The target is a GNAT family protein from Bacillales, or possibly one domain of it: MILLKDISKKDIMVINGWRNDFELIHLLVAPFRYINLETDEAWFDQYMRNKSSQVRCGIWLKDQEKLIGVVNLINIDNVSRNAEFSIMIGDQDYHNKGIGTLATQLILNHAFVHLNLHRIHLTVLDYNFPAIRLYEKVGFQKEGVLREAIFKDGEYRNVIQFSILKKDFLKGI

The starting binder is a nanobody, numbered sequentially along its chain: DVQLQESGGGLVQAGGSLRLSCAASGSLSSFDFVGWWRQAPGKEREFVARIDSEGNTALADSVKGRFTISIDSAENTLALQMNRLKPEDTAVYYCFAIGRAYYWGQGTQVTVSS

A model of the two together, with the target as the first chain:
Amino acid sequence: MILLKDISKKDIMVINGWRNDFELIHLLVAPFRYINLETDEAWFDQYMRNKSSQVRCGIWLKDQEKLIGVVNLINIDNVSRNAEFSIMIGDQDYHNKGIGTLATQLILNHAFVHLNLHRIHLTVLDYNFPAIRLYEKVGFQKEGVLREAIFKDGEYRNVIQFSILKKDFLKGI
Amino acid sequence: DVQLQESGGGLVQAGGSLRLSCAASGSLSSFDFVGWWRQAPGKEREFVARIDSEGNTALADSVKGRFTISIDSAENTLALQMNRLKPEDTAVYYCFAIGRAYYWGQGTQVTVSS
Repeated sequence: MILLKDISKKDIMVINGWRNDFELIHLLVAPFRYINLETDEAWFDQYMRNKSSQVRCGIWLKDQEKLIGVVNLINIDNVSRNAEFSIMIGDQDYHNKGIGTLATQLILNHAFVHLNLHRIHLTVLDYNFPAIRLYEKVGFQKEGVLREAIFKDGEYRNVIQFSILKKDFLKGI
Repeated sequence: DVQLQESGGGLVQAGGSLRLSCAASGSLSSFDFVGWWRQAPGKEREFVARIDSEGNTALADSVKGRFTISIDSAENTLALQMNRLKPEDTAVYYCFAIGRAYYWGQGTQVTVSS
């Protein structure tokens, strides 16, 4: 149904469109900004020079050959064997269809099996209930609440911290 | 795409045995993990057993000493030998395979009567 592919330059226009979509960004920790294509193209060039500390994959519908989201591991720590996870299902037609769960399971399998990571962590806005449910279903465990840690859409918002260890993931596959 | 098909389920009395099989249309040895999970009505799915590409196995505590997982590489099938079955083992059993993709079958019903 889906597969993950390393992002390529041809994908940047679609990803840029998602990063300028308020309804998508409202659910993410990143602030909403107007971002021209040239900014994201420059970011991609830097990504190509800094690939050892991150994994950035497009989420593809296999049968339609369509990019519908991105899933990432960033800030890979080569000593402590951890990384930060993020996901965005950019195509709203594919929200709440189990695609986020499947993409998360695939990138965690890659992280734990092929990158030998020990721990993956994330943060999520406390009002993003679908994402919280997804993370709990996959086996992430809540570690705490960062009180009023993010200024988001005119208000200070709480952020929930989750983590998953390799052993937790293996129980849920 | 890989297709997984379970077989060998059925009705058995407590204390009995069943052997589940999972046939795959692609090589099972190409996955990072292959295994079984189960789901009883109204409950969340539950890990049962897995085997990795190096042959290392893991089983849920509730089935250790009773269930054995194995791969027949020549026939490209995954097996779950279930002994000393209990009513609590009643569930739909699904085989799964995960690597670059995550596949699972349609499931086979196991019913253990007391």

The site combines a helical stretch of the target, from Leu102 to His114, with its two ends, around Met1 and from Leu170 to Ile173. The surface is largely hydrophobic, punctuated by polar Gln105, Asn109 and His114. Every structure and binding outcome here is a prediction from a modeled interface, and none is measured. Each step changes the template, meaning the best design so far.

The first step is Phe96Leu, in CDR3, where the binder's ring rests against target Ile173. The change presumably makes the binder far inferior to the template. No reliable binding pose emerges. Leucine is also hydrophobic, so the ring's size or flat shape probably matters.

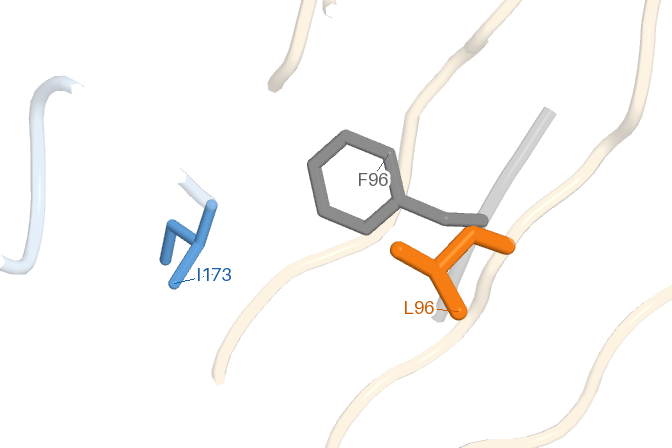
Phe96Leu beside target Ile173, with the old side chain gray, the new one orange and target residues blue. Each close-up shows one of several predicted models, with close polar atoms joined by dashes; the text follows the consensus of the predictions, so the two can differ.

Next come Phe33Met and Ala101Val. In CDR1, Phe33 lies against target Val113, Leu170 and Ile173, while Ala101 in CDR3 only grazes target Leu106. Predicted binding is sharply reduced, and the complex cannot be placed with confidence. Flexible methionine may fill the hydrophobic patch less well than a ring, but either change could be responsible.

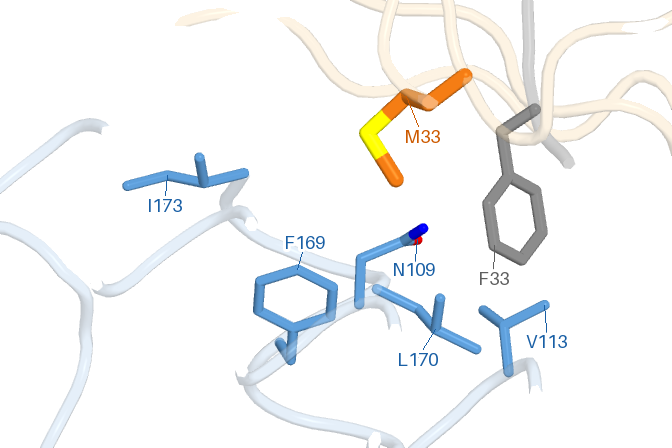
Phe33Met among target Val113, Leu170 and Ile173.

Another step pairs Asp32Ser with Phe96Glu. Asp32, in CDR1, hydrogen-bonds to target Asn109 and His114 and sits against Val113, while Phe96 contacts target Ile173. The pair likely makes a much looser binder, with no dependable pose. Shortening a hydrogen-bonding side chain and putting charge against a hydrocarbon are both plausible costs.

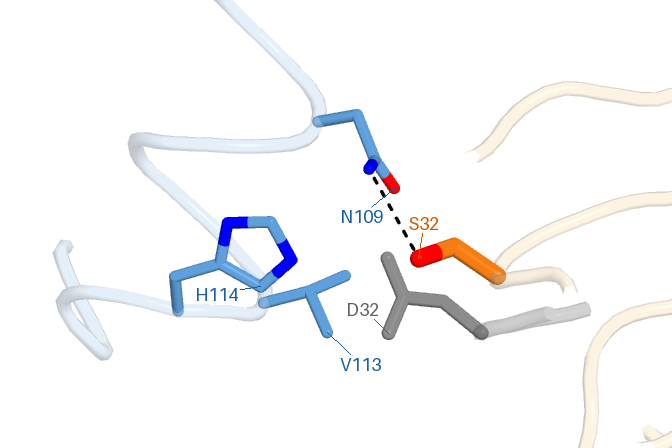
Asp32Ser near target Asn109, Val113 and His114.

Asp32Tyr and Ala101Tyr put large rings in place of that hydrogen-bonding aspartate and the alanine near target Leu106. Compared with the template, this variant shows a large predicted loss of affinity. Its placement is uncertain, and crowding at either position could be the cause.

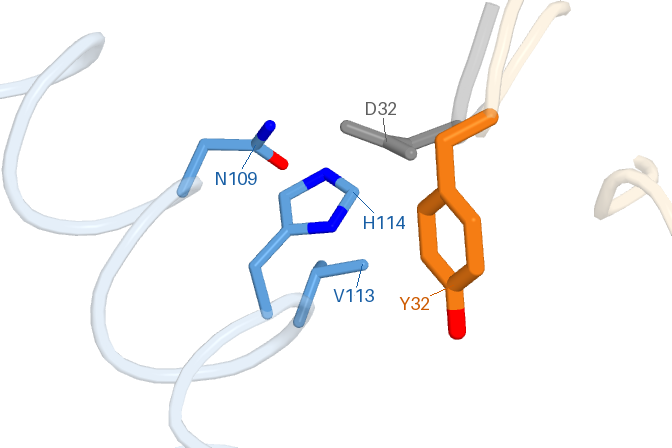
Asp32Tyr laid onto the template's pose, near target Asn109, Val113 and His114.

In CDR2, Arg50Lys replaces an arginine lying against target Leu170. The variant is predicted to perform better than the template. Lys50 keeps that contact and hydrogen-bonds to the backbone of target Phe169, Leu170 and Gly172. Its compact ammonium group probably suits the carbonyls exposed where the helix ends. Binder Phe33 leaves target Ile173, but framework Trp37 reaches target Leu102, and framework Glu44 forms a salt bridge with target Lys137. Lys50 joins the template.

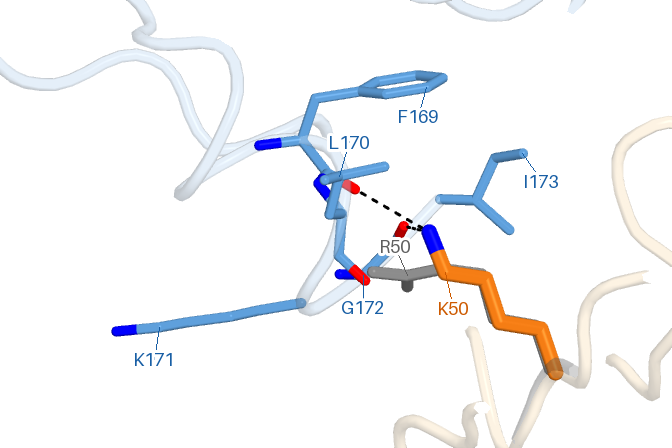
Arg50Lys near target Phe169, Leu170 and Gly172, with the old binder laid onto the new pose.

Phe96Tyr adds a hydroxyl to the ring that contacts target Ile173. This presumably leaves the binder inferior to the template. Tyr96 keeps the contact and hydrogen-bonds to the Ile173 backbone, but binder Phe47 loses target Gly172, and Lys50 loses its bond to target Phe169. Accommodating the hydroxyl may cost more than the new bond repays.

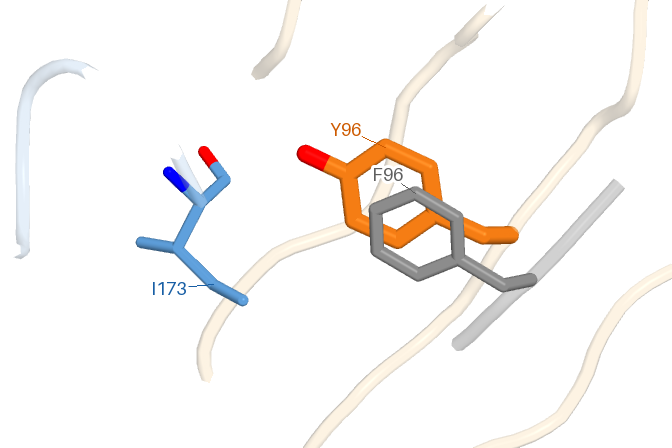
Phe96Tyr beside target Ile173.

Arg100Val and Tyr103Met come together in CDR3, where Arg100 just brushes target Leu106 and Tyr103 lies against target Met1. Binding is tentatively predicted to improve. Met103 stays on Met1, and Val100 only skims target Leu3, Leu4, Leu106 and His114. These similar contacts do not explain the gain, and neither change can be credited alone. Both enter the template.

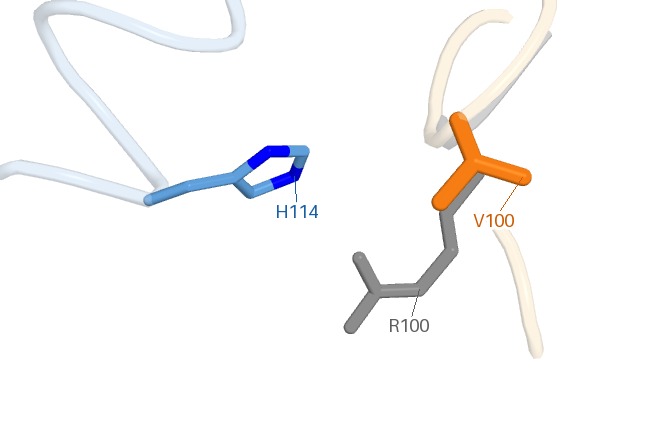
Arg100Val near target His114.

The next changes are Lys50Ile and Met103Phe. Lys50 bonds to the backbone near the target's C-terminus, and Met103 contacts target Met1. Together they likely make a far looser binder, for which no convincing pose is found. Isoleucine cannot supply lysine's side-chain hydrogen bonds, a reasonable explanation, although Phe103 may contribute.

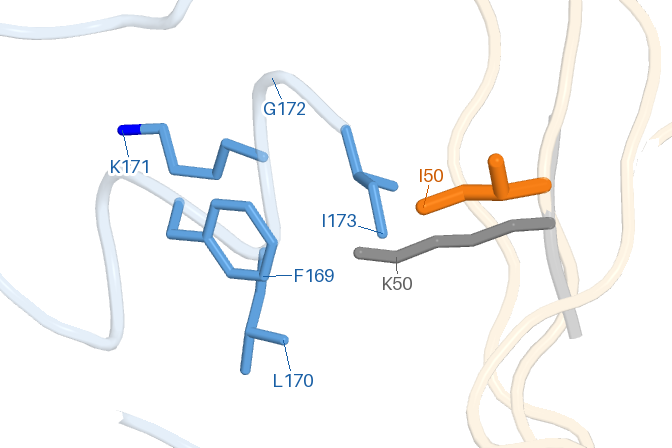
Lys50Ile near target Phe169, Leu170 and Gly172.

Tyr102Phe removes a hydroxyl in CDR3. The tyrosine lies against target Leu102, Gln105 and Leu106, hydrogen-bonds to Gln105, and pairs backbone to backbone with target Ile2. The variant shows a predicted gain in affinity over the template. Phe102 gives up the Gln105 bond, keeps the rest and reaches target Ile173. Binder Phe33 also touches Ile173 again, and Trp37 bonds to that residue's backbone, though Lys50 loses its bond to target Phe169. A nonpolar ring probably fits this hydrophobic cluster better. Phe102 is carried forward.

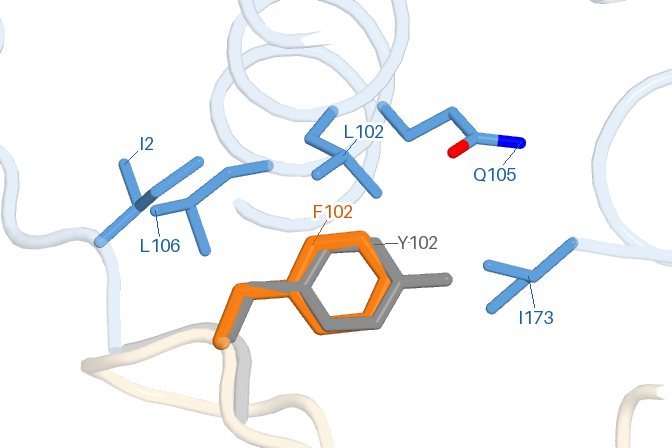
Tyr102Phe among target Ile2, Leu102, Gln105, Leu106 and Ile173.

Phe96Leu now returns alongside Gly99Val. Phe96 still rests on target Ile173, while Gly99 in CDR3 lightly touches target Leu106, Asn109 and His114. The variant is predicted to perform far worse than the template and has no trustworthy pose. Leu96 alone did this in an earlier design, so the step says little about valine.

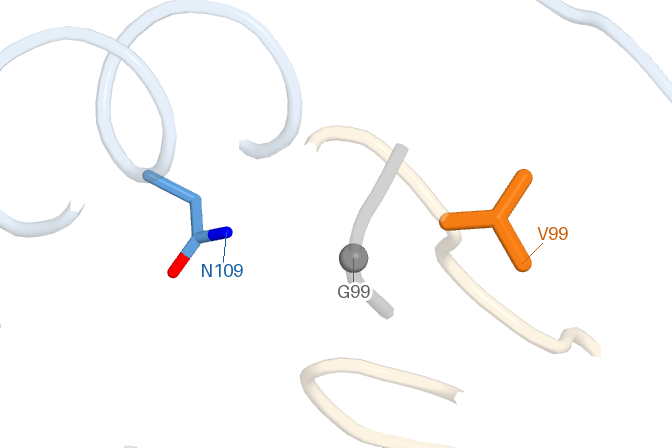
Gly99Val near target Asn109.

Ala58Ser is combined with Phe102Leu. In CDR2, Ala58 grazes target Leu170 and Lys171, while Phe102 sits in the hydrophobic cluster. The pair presumably makes the binder much inferior to the template. Ser58 makes no lasting contact. Binder Leu102 still meets target Leu102, Gln105 and Leu106, but loses Ile173 and the backbone bond to Ile2. Binder Trp37 shifts, and the Glu44 salt bridge disappears. Losing the ring seems the likelier cause, though it is not isolated.

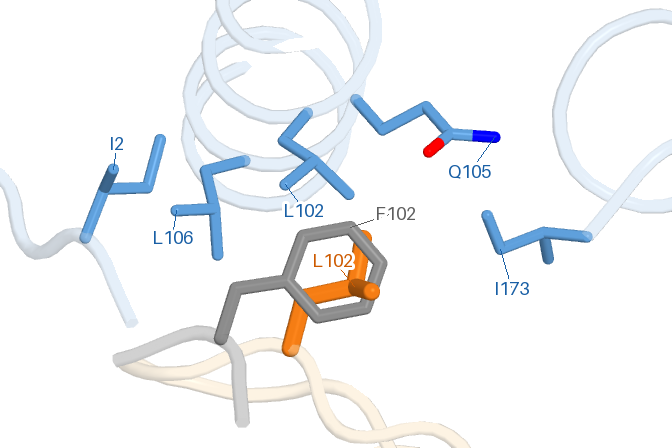
Phe102Leu among target Ile2, Leu102, Gln105, Leu106 and Ile173.

Gly99Gln adds a side chain where the loop passes close to target Leu106, Asn109 and His114. Predicted binding is greatly reduced. The Gln99 backbone bonds to Asn109, and binder Lys50 regains target Phe169. However, Phe33 leaves target Val113, and Trp37 loses its bond to target Ile173. The loop may need glycine's small size or backbone freedom.

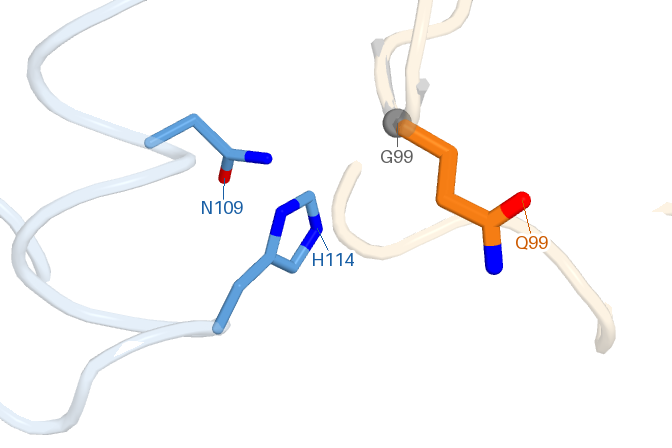
Gly99Gln near target Asn109 and His114.

Asp32Arg reverses the charge of the residue bonded to target Asn109 and His114. It likely makes a much looser binder than the template, and no pose is well supported. Arginine is long and donates hydrogen bonds, so it probably cannot replace a short acceptor.

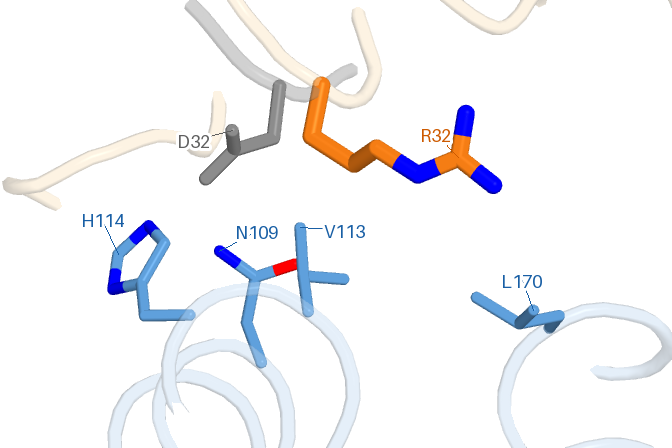
Asp32Arg near target Asn109, Val113, His114 and Leu170.

Ile98Asp alters a CDR3 side chain nestled against target Leu106, Asn109 and Ile173. This variant shows a steep predicted loss of affinity, and its position on the target is unresolved. Aspartate would remove hydrophobic packing and bring a charge into largely nonpolar surroundings, which probably accounts for the drop.

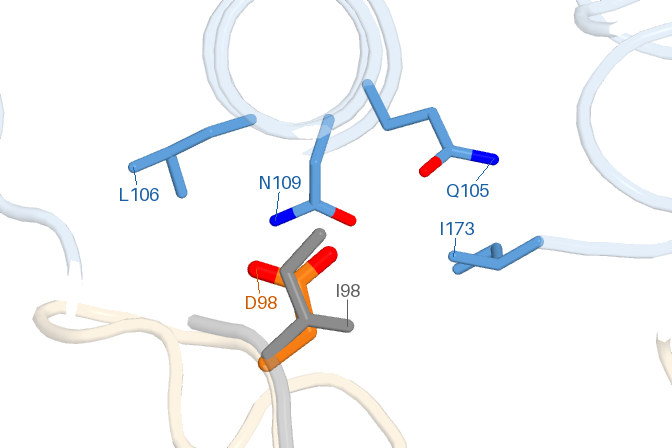
Ile98Asp laid onto the template's pose, near target Gln105, Leu106, Asn109 and Ile173.

Asp32His offers an imidazole in place of the carboxylate that engages target Asn109 and His114. The variant is expected to perform far worse than the template, again without a credible pose. Histidine can hydrogen-bond, so polarity alone seems insufficient. Aspartate's charge, geometry or both appear to matter.

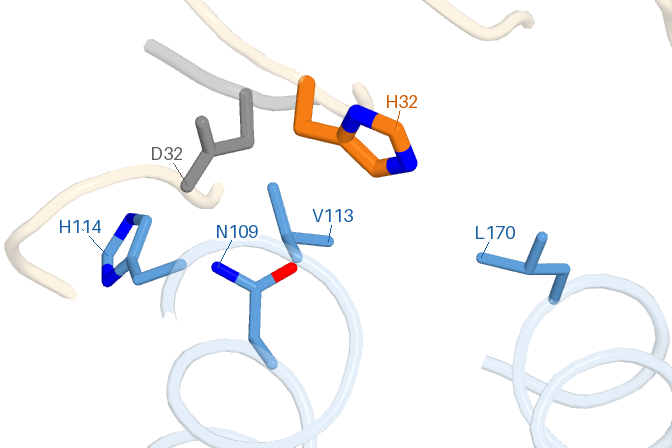
Asp32His near target Asn109, Val113, His114 and Leu170.

Val100Gly and Ala101Gly remove neighboring CDR3 side chains. Val100 skims target Leu106 and His114, and Ala101 now rests on target Met1. The changes presumably make the binder inferior to the template. Both glycines only graze the target, and the packing of position 101 against Met1 is gone. That loss, or a floppier loop, could explain the result.

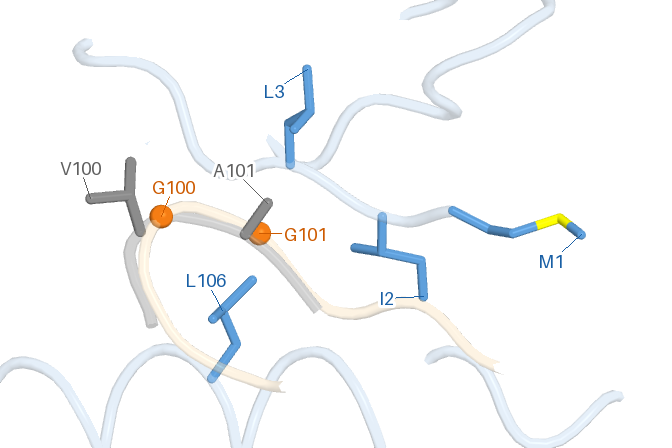
Val100Gly and Ala101Gly near target Met1, Ile2, Leu3 and Leu106.

The best design overall carries Arg50Lys, Arg100Val, Tyr102Phe and Tyr103Met. Its interface is modeled with confidence, and it is predicted to bind far better than the starting nanobody: DVQLQESGGGLVQAGGSLRLSCAASGSLSSFDFVGWWRQAPGKEREFVAKIDSEGNTALADSVKGRFTISIDSAENTLALQMNRLKPEDTAVYYCFAIGVAFMWGQGTQVTVSS

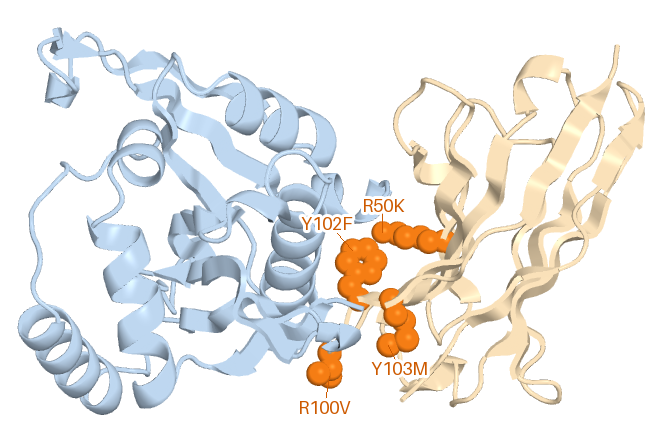
The final complex, with the target pale blue, the binder pale orange and side chains that differ from the start as orange spheres.

For this target, the predictions favor a hydrophobic core gathered around its Leu102, Leu106 and Ile173. The binder supplies this with phenylalanine at 96 and 102 and isoleucine at 98. Binder Phe33 extends the patch to target Val113 and Leu170, though its role is never isolated, and framework Trp37, Phe47 and Trp104 add packing.

Around that core, the predictions favor specific polar partners: binder Asp32 for target Asn109 and His114, and binder Lys50 for the backbone near target Leu170. The modeled complex also retains the backbone bond from binder Phe102 to target Ile2, and salt bridges from binder Asp1 and Glu44 to target Lys62 and Lys137. Glycine is preferred at binder position 99, and Val100 and Met103 are supported as a pair.

The same predictions argue against charge in the core, smaller side chains or added hydroxyls in place of Phe96 and Phe102, bulk at 99, replacing Asp32, and turning both 100 and 101 into glycine. An extra hydrogen bond is no guarantee of better predicted binding when the surrounding packing shifts.